# Fitting a minibinder to a DUF2845 protein

The surface this binder covers is a patch of strands and adjoining loops, where small and hydrophobic side chains lie among exposed backbone groups and arginines. It belongs to a DUF2845 domain-containing protein from Pseudomonadaceae.

Target sequence: MRHIYRITLPLIGLVVGSAVQAATMRCDHGIIATGAMMAEVLEQCGEPDSRQHTPRHIDPDGYPAEGSVTVEHWIYGPSNGMVRELRFIDGRLVDIESTRR

Starting minibinder, 83 residues: NLEKMLEIIQLYPKYMPLVYQLQPQLPEAEAAEAAKKAKGEPVGPPPPGQQSPDEIREQIQDTKDYINENTAKKIKEMMAENQ

Co-folded model of the target and the binder:
């Protein structure tokens, strides 16, 4: 007897439901939101005050490790006491953290 | 003047969906803070990928302010061109 449920849909739903909520940041030329590409953020917000790039992990055989990602961290500010820290995974904005000083 | 009017009209439908995505988060974030207080846990920064009620309120307000301020700016520019 074969089971009637579909395993793939629950697994996909678990991953999506566990991590990410929408977040926005106001910039001079628009509002950016999680999911934005790095080029869009540069266009609307300008160059960050600092950036850090973590390249994709490469296995000893010269190929990208399975499941590896590129990570970027950008910092905007301080501006009017606000520091914004943006995290990108594979070029897409996944997190905006704001700290008021 | 027609191009500027079209730009003004497009601000609301372009950005208000972000407000609609943020608004439902607010009662959930407030409930999460209340649950921590009920358990006696510290109300610290939210985990990565989650937001505090103050952050959500600020983001909603920033989005609305951007729409209003840029609407006013475009109207001012149209008035200056009509002189």

From the binder's first helix, Tyr15 and Leu18 cover the target's Thr24, Gly30, Ile31 and Ala33. From the second, Gln59 meets target Thr24, Tyr66 lies against the turn around target His29, and Glu58 and Glu69 form salt bridges with target Arg100 and Arg26, respectively.

All structures and binding outcomes here are computed, and none has been tested experimentally. Each candidate is compared with the template, meaning the best design so far.

## The first helix and the connecting loop

Binder Pro27, in the first helix, has no steady contact with the target. Does Pro27Ala raise, lower or preserve binding?

Result: It raises predicted binding, and Ala27 joins the template. The alanine makes no lasting contact either, but binder Tyr15 gains a hydrogen bond to the backbone of target Ile31, while binder Gln25 and Gln50 settle against target Ala22 and Gln21, respectively. Proline disrupts helical hydrogen bonding, so replacing it may let the helix seat better.

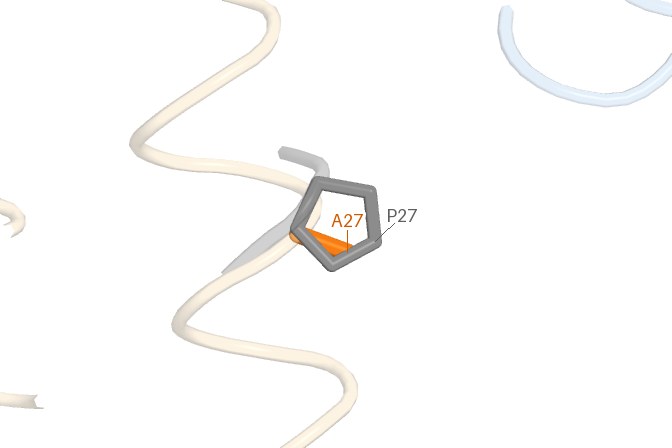
Pro27Ala, with the old binder laid onto the new pose, the old side chain gray and the new one orange; target residues, blue in these close-ups, are too distant to appear. The close-ups each come from a single predicted structure, whose polar contacts are dashed; some don't hold up in repeat predictions, and the text doesn't count them.

Gly49, in the binder's connecting loop, grazes target Gln21. True or false: would Gly49Ile outperform the template?

Result: False, it is predicted to underperform, so glycine stays. Ile49 only brushes target Asp95. A branched side chain may restrict the loop's shape while offering little contact in return.

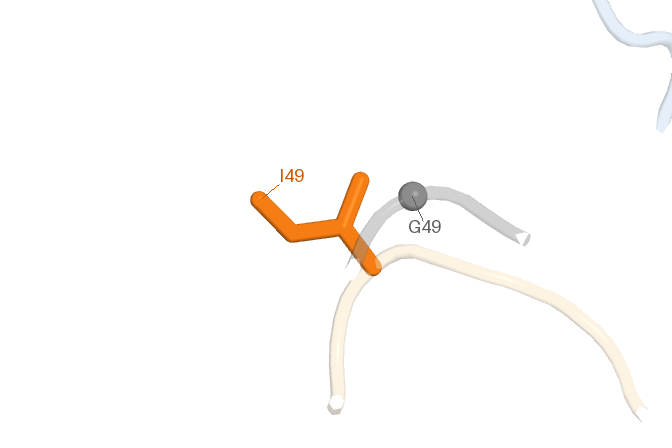
Gly49Ile, with no target residue near enough to draw.

## The second helix over the strands

Binder Thr63, in the second helix, just reaches target Thr24 and Ile31. Is Thr63Ile an upgrade?

Result: Yes, a predicted upgrade, and it is carried forward. Ile63 fits against both residues, and binder Gln59 gains a further hydrogen bond to target Thr24. Isoleucine keeps threonine's branched shape but is larger and nonpolar, which probably suits the target's isoleucine and the methyl group of its threonine.

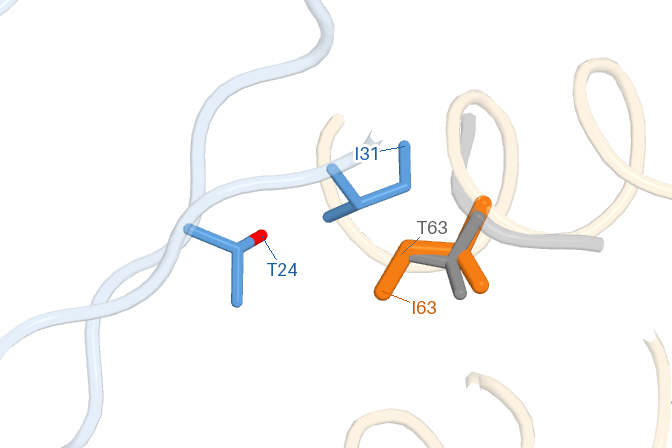
Thr63Ile beside target Thr24 and Ile31.

In this template, Glu58 on the same binder helix only skims target Met82 and Arg100. What affinity change is expected from Glu58Asp?

Result: None to speak of is predicted, and the template stands. The shorter Asp58 keeps a faint contact with target Arg100. With the starting salt bridge already faded, there may be little to lose.

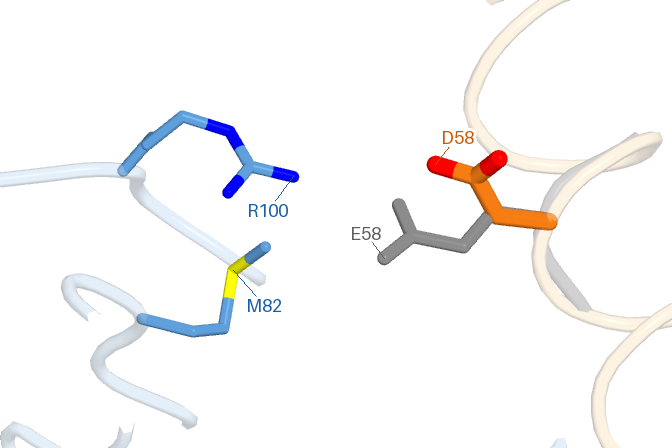
Glu58Asp with target Met82 and Arg100.

## Elsewhere along the helices

Gln10, early in the binder's first helix, makes no consistent target contact. Is the binder weaker or stronger with Gln10Asp?

Result: Neither, by the prediction, so Gln10 remains. Asp10 also finds no steady partner, which probably leaves its charge with little to act on.

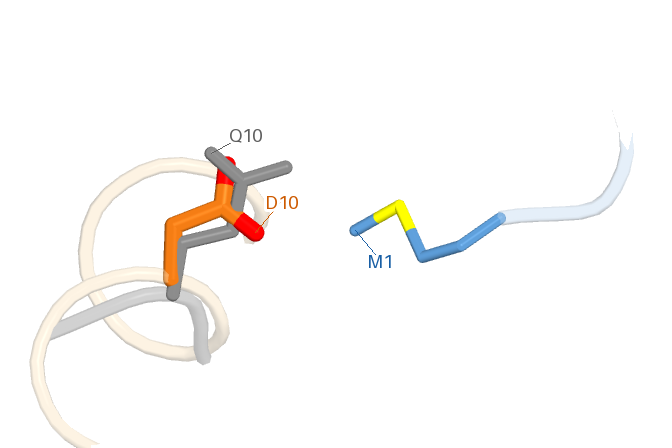
Gln10Asp with target Met1, the old binder laid onto the new pose.

Binder Lys37, late in the first helix, also lacks a stable contact. Put plainly, does Lys37Arg help or harm binding?

Result: Neither, really, in the model, and the change is dropped. Arg37 keeps the positive charge and still does not engage the target.

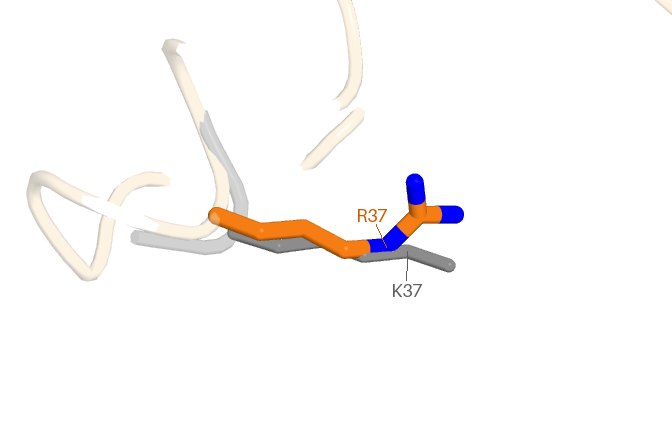
Lys37Arg, with no target residue within drawing range.

Binder Ala80 sits near the end of the second helix, without a regular target partner. Does Ala80Asp raise, lower or preserve binding?

Result: It preserves computed binding, and the template keeps alanine. Asp80 picks up no contact, so its charge presumably faces water.

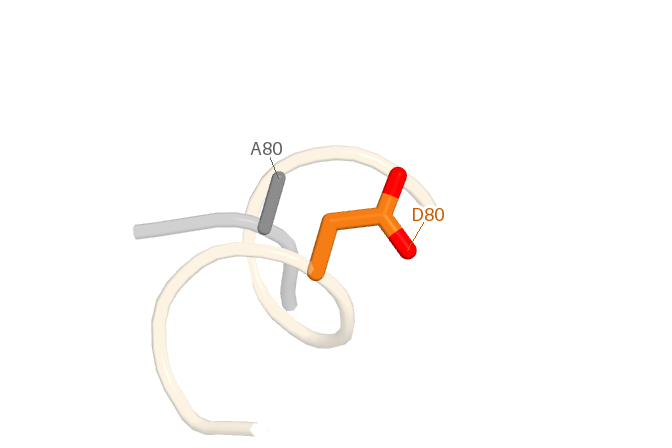
Ala80Asp, with no target residue close enough to show.

## Around the target's Thr24-to-Ile31 stretch

Binder Tyr66, in the second helix, rests against target Arg26, His29, Gly30 and Ile31, and hydrogen-bonds to the backbone of His29 and Gly30. True or false: would Tyr66Asp beat the template?

Result: False, it is predicted to fall far short and is rejected. Asp66 forms a salt bridge with target Arg26 and still touches Ile31, but the contacts with His29 and Gly30 vanish. Binder Leu18 also loses its hold on target Ile31. A charge pair apparently cannot replace the ring's broad surface and the backbone hydrogen bonds.

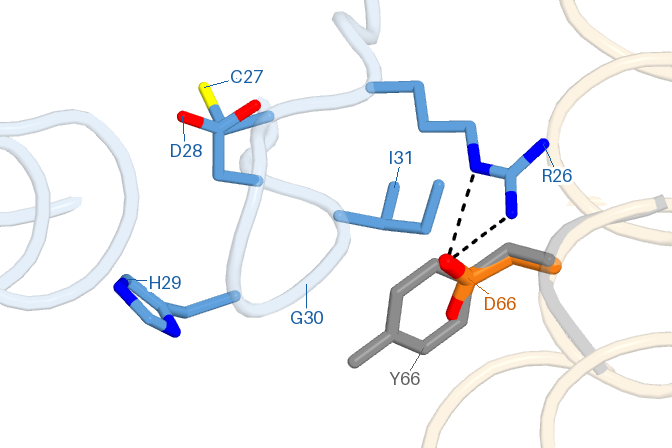
Tyr66Asp with target residues Arg26 through Ile31.

Binder Gln59, on the same helix, lies against target Thr24 and hydrogen-bonds to both its backbone and its side chain. Is Gln59His an upgrade?

Result: No, a large predicted downgrade, so glutamine stays. His59 merely grazes target Thr24 and Ser98, without the hydrogen bonds. Histidine is polar too, but its rigid ring probably cannot place a donor and acceptor where the flexible glutamine does.

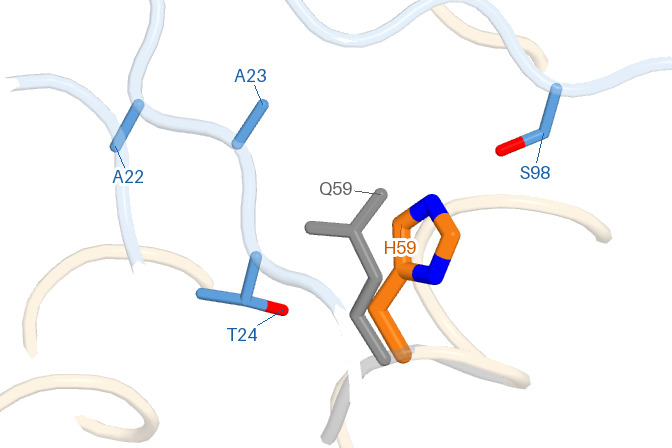
Gln59His with target Ala22, Ala23, Thr24 and Ser98.

Binder Tyr66 spans the target from Arg26 to Ile31, bonding to the backbone of the turn between them. What affinity change is expected from Tyr66Arg?

Result: A large predicted decrease, and tyrosine is retained. The variant cannot be placed reliably on the target, so its contacts are unknown. Losing the ring and bringing a positive charge near target Arg26 are plausible causes.

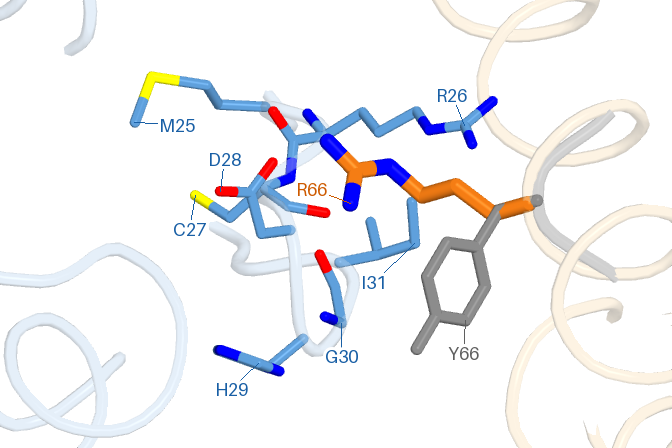
Tyr66Arg laid onto the earlier design's pose, with target Met25 through Ile31.

## The binder's tip and the second helix's flanks

Asn1, at the binder's amino terminus, has no persistent target contact. Is binding weaker or stronger with Asn1Ser?

Result: Neither, as modeled, and the template is unchanged. Ser1 is equally unattached, as might be expected for a small polar residue at a chain end.

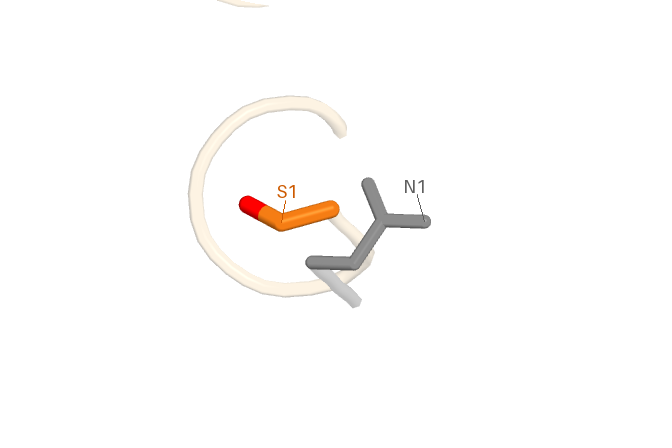
Asn1Ser, with no target residue near enough to appear.

Binder Asn70 lies a helical turn beyond Tyr66 and holds no steady contact. Does Asn70Arg help or harm binding?

Result: Neither, according to the prediction, so it is set aside. Even with its longer reach, Arg70 finds no lasting partner on the target.

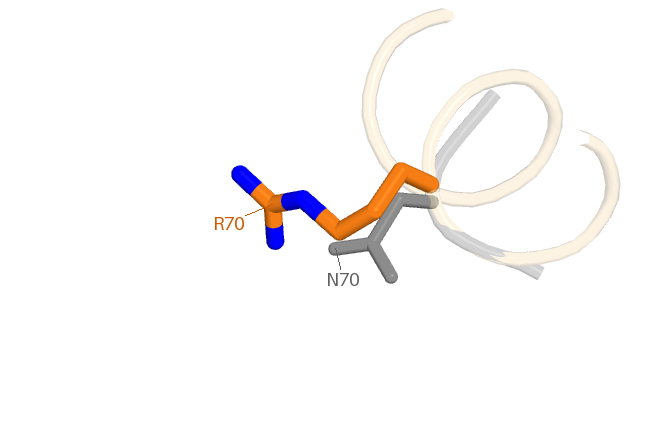
Asn70Arg, with the target too distant to draw.

Binder Glu55, early in the second helix, lightly touches target Ser98. Does Glu55Arg raise, lower or preserve binding?

Result: It preserves predicted binding and is not adopted. Arg55 leans on target Ser98 and hydrogen-bonds to it and to the backbone of target Thr24. It also comes close to target Arg84, where repulsion between like charges may cancel those gains.

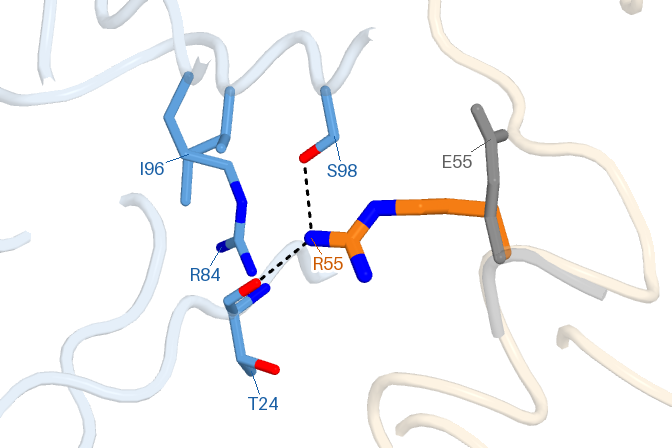
Glu55Arg with target Thr24, Arg84, Ile96 and Ser98.

Binder Glu58 has only glancing contact with target Met82 and Arg100. True or false: would Glu58Gln outperform the template?

Result: False, the two are predicted to tie, and glutamate remains. The neutral Gln58 has no steady contact. Since neither shortening the side chain nor removing its charge matters much, this position probably contributes little.

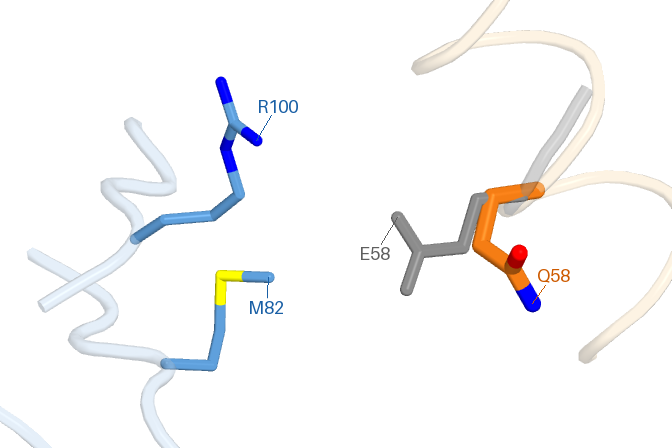
Glu58Gln with target Met82 and Arg100.

## From the target's Gln21 loop across to Ile31

Gln50, in the binder's connecting loop, now only brushes target Gln21. Is Gln50Gly an upgrade?

Result: No, more of a sidegrade in predicted binding, and it is not kept. Gly50 still skims target Gln21, suggesting that the glutamine side chain adds little.

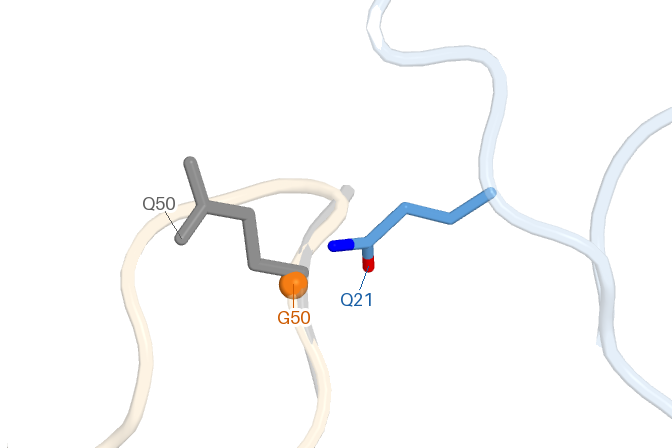
Gln50Gly beside target Gln21.

Binder Leu22, in the first helix, presses against target Ala22. What affinity change is expected from Leu22Val?

Result: A predicted decrease, so leucine stays. Val22 scarcely reaches the target's alanine. Both side chains are hydrophobic, but valine is shorter and less suited to a helix, and either difference could loosen the fit.

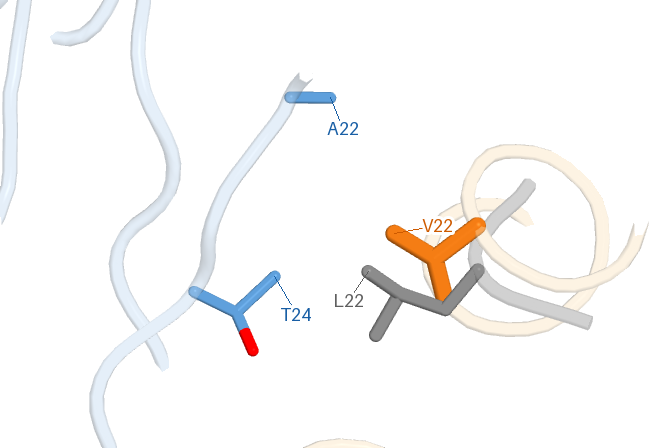
Leu22Val with target Ala22 and Thr24.

Binder Tyr66 covers target Arg26, His29, Gly30 and Ile31. Is the binder weaker or stronger with Tyr66Gly?

Result: Far weaker, by the prediction, and the change is discarded. No trustworthy bound arrangement emerges. Glycine removes the side chain and may destabilize the helix, but since aspartate and arginine also fare badly, loss of the tyrosine's fit is the likeliest shared cause.

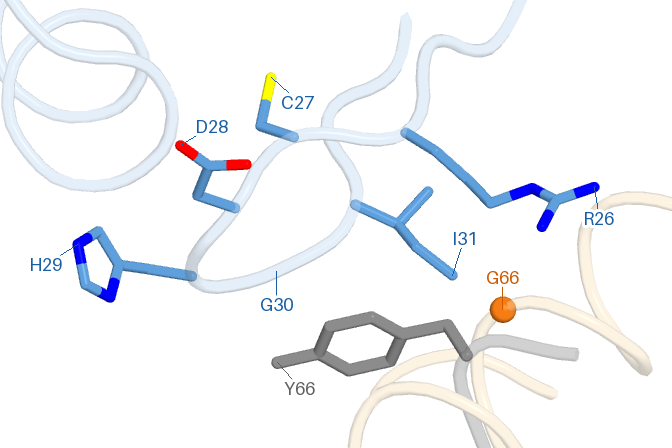
Tyr66Gly with target residues Arg26 through Ile31.

Back in the loop, binder Gln50 makes its light contact with target Gln21. Does Gln50Leu help or harm binding?

Result: Neither, really, as computed, and the template holds. Leu50 sits more fully against target Gln21, but nonpolar contact with a polar loop residue may be worth little. Glycine, glutamine and leucine all serve about equally here.

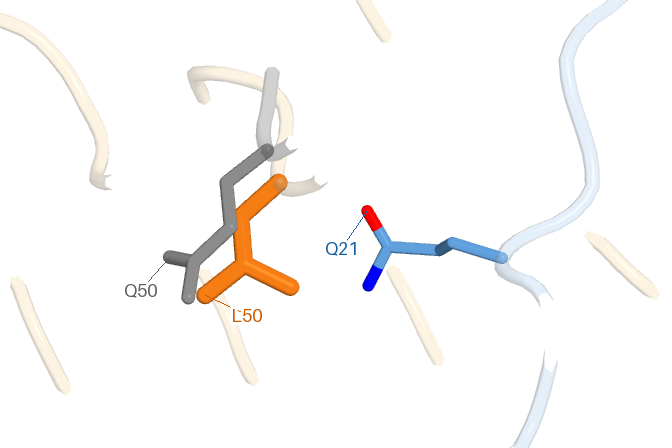
Gln50Leu beside target Gln21.

Binder Gln59 holds target Thr24 through close contact and hydrogen bonds. Does Gln59Ala raise, lower or preserve binding?

Result: It lowers predicted binding, so glutamine is kept. Ala59 hardly meets target Thr24, and its methyl group cannot form hydrogen bonds. Histidine loses the same bonds and does worse, perhaps because an ill-fitting ring costs more than a gap.

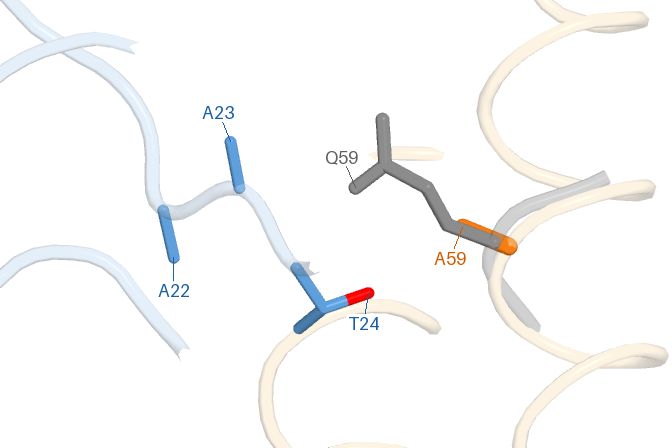
Gln59Ala with target Ala22, Ala23 and Thr24.

## The whole interface

The best design is Pro27Ala/Thr63Ile. It is predicted to bind far better than the starting design, and its interface is modeled with confidence.

Final sequence: NLEKMLEIIQLYPKYMPLVYQLQPQLAEAEAAEAAKKAKGEPVGPPPPGQQSPDEIREQIQDIKDYINENTAKKIKEMMAENQ

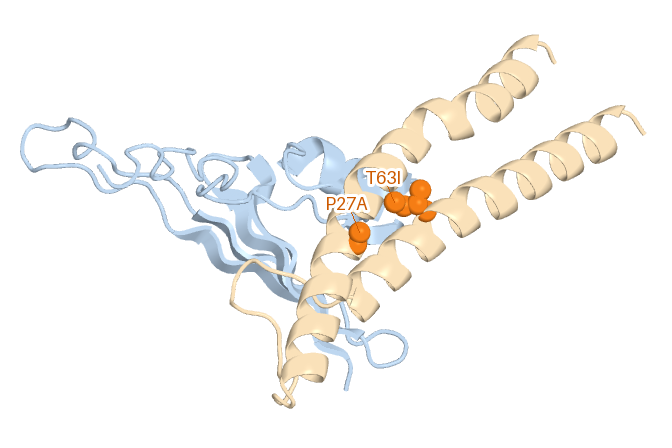
The final complex, with the target pale blue, the binder pale orange and the side chains changed by Pro27Ala/Thr63Ile as orange spheres.

The predictions favor a binder that covers the target's nonpolar groups from Ala22 to Ala33 while hydrogen-bonding to the backbone beside them. On the binder's second helix, that means tyrosine at 66 for the target's His29–Gly30 turn, glutamine at 59 for target Thr24, and hydrophobic isoleucine at 63 against target Thr24 and Ile31. On the first helix, they favor leucine's reach at 22 and alanine over proline at 27.

Binder Tyr15 and Leu18 add cover around target Ile31, binder Gln21, Gln25 and Gln51 gather at target Ala22, and binder Asp62 and Glu69 meet target Arg26. No candidate changes these residues, so their value is inferred from contacts alone.

The predictions are largely indifferent to the changes tried at binder positions 50, 55 and 58, even those that add contacts, and at 1, 10, 37, 70 and 80. They argue against putting bulky isoleucine in place of binder Gly49, shortening Leu22, giving up the amide of Gln59, or trading Tyr66 for a charge or a gap.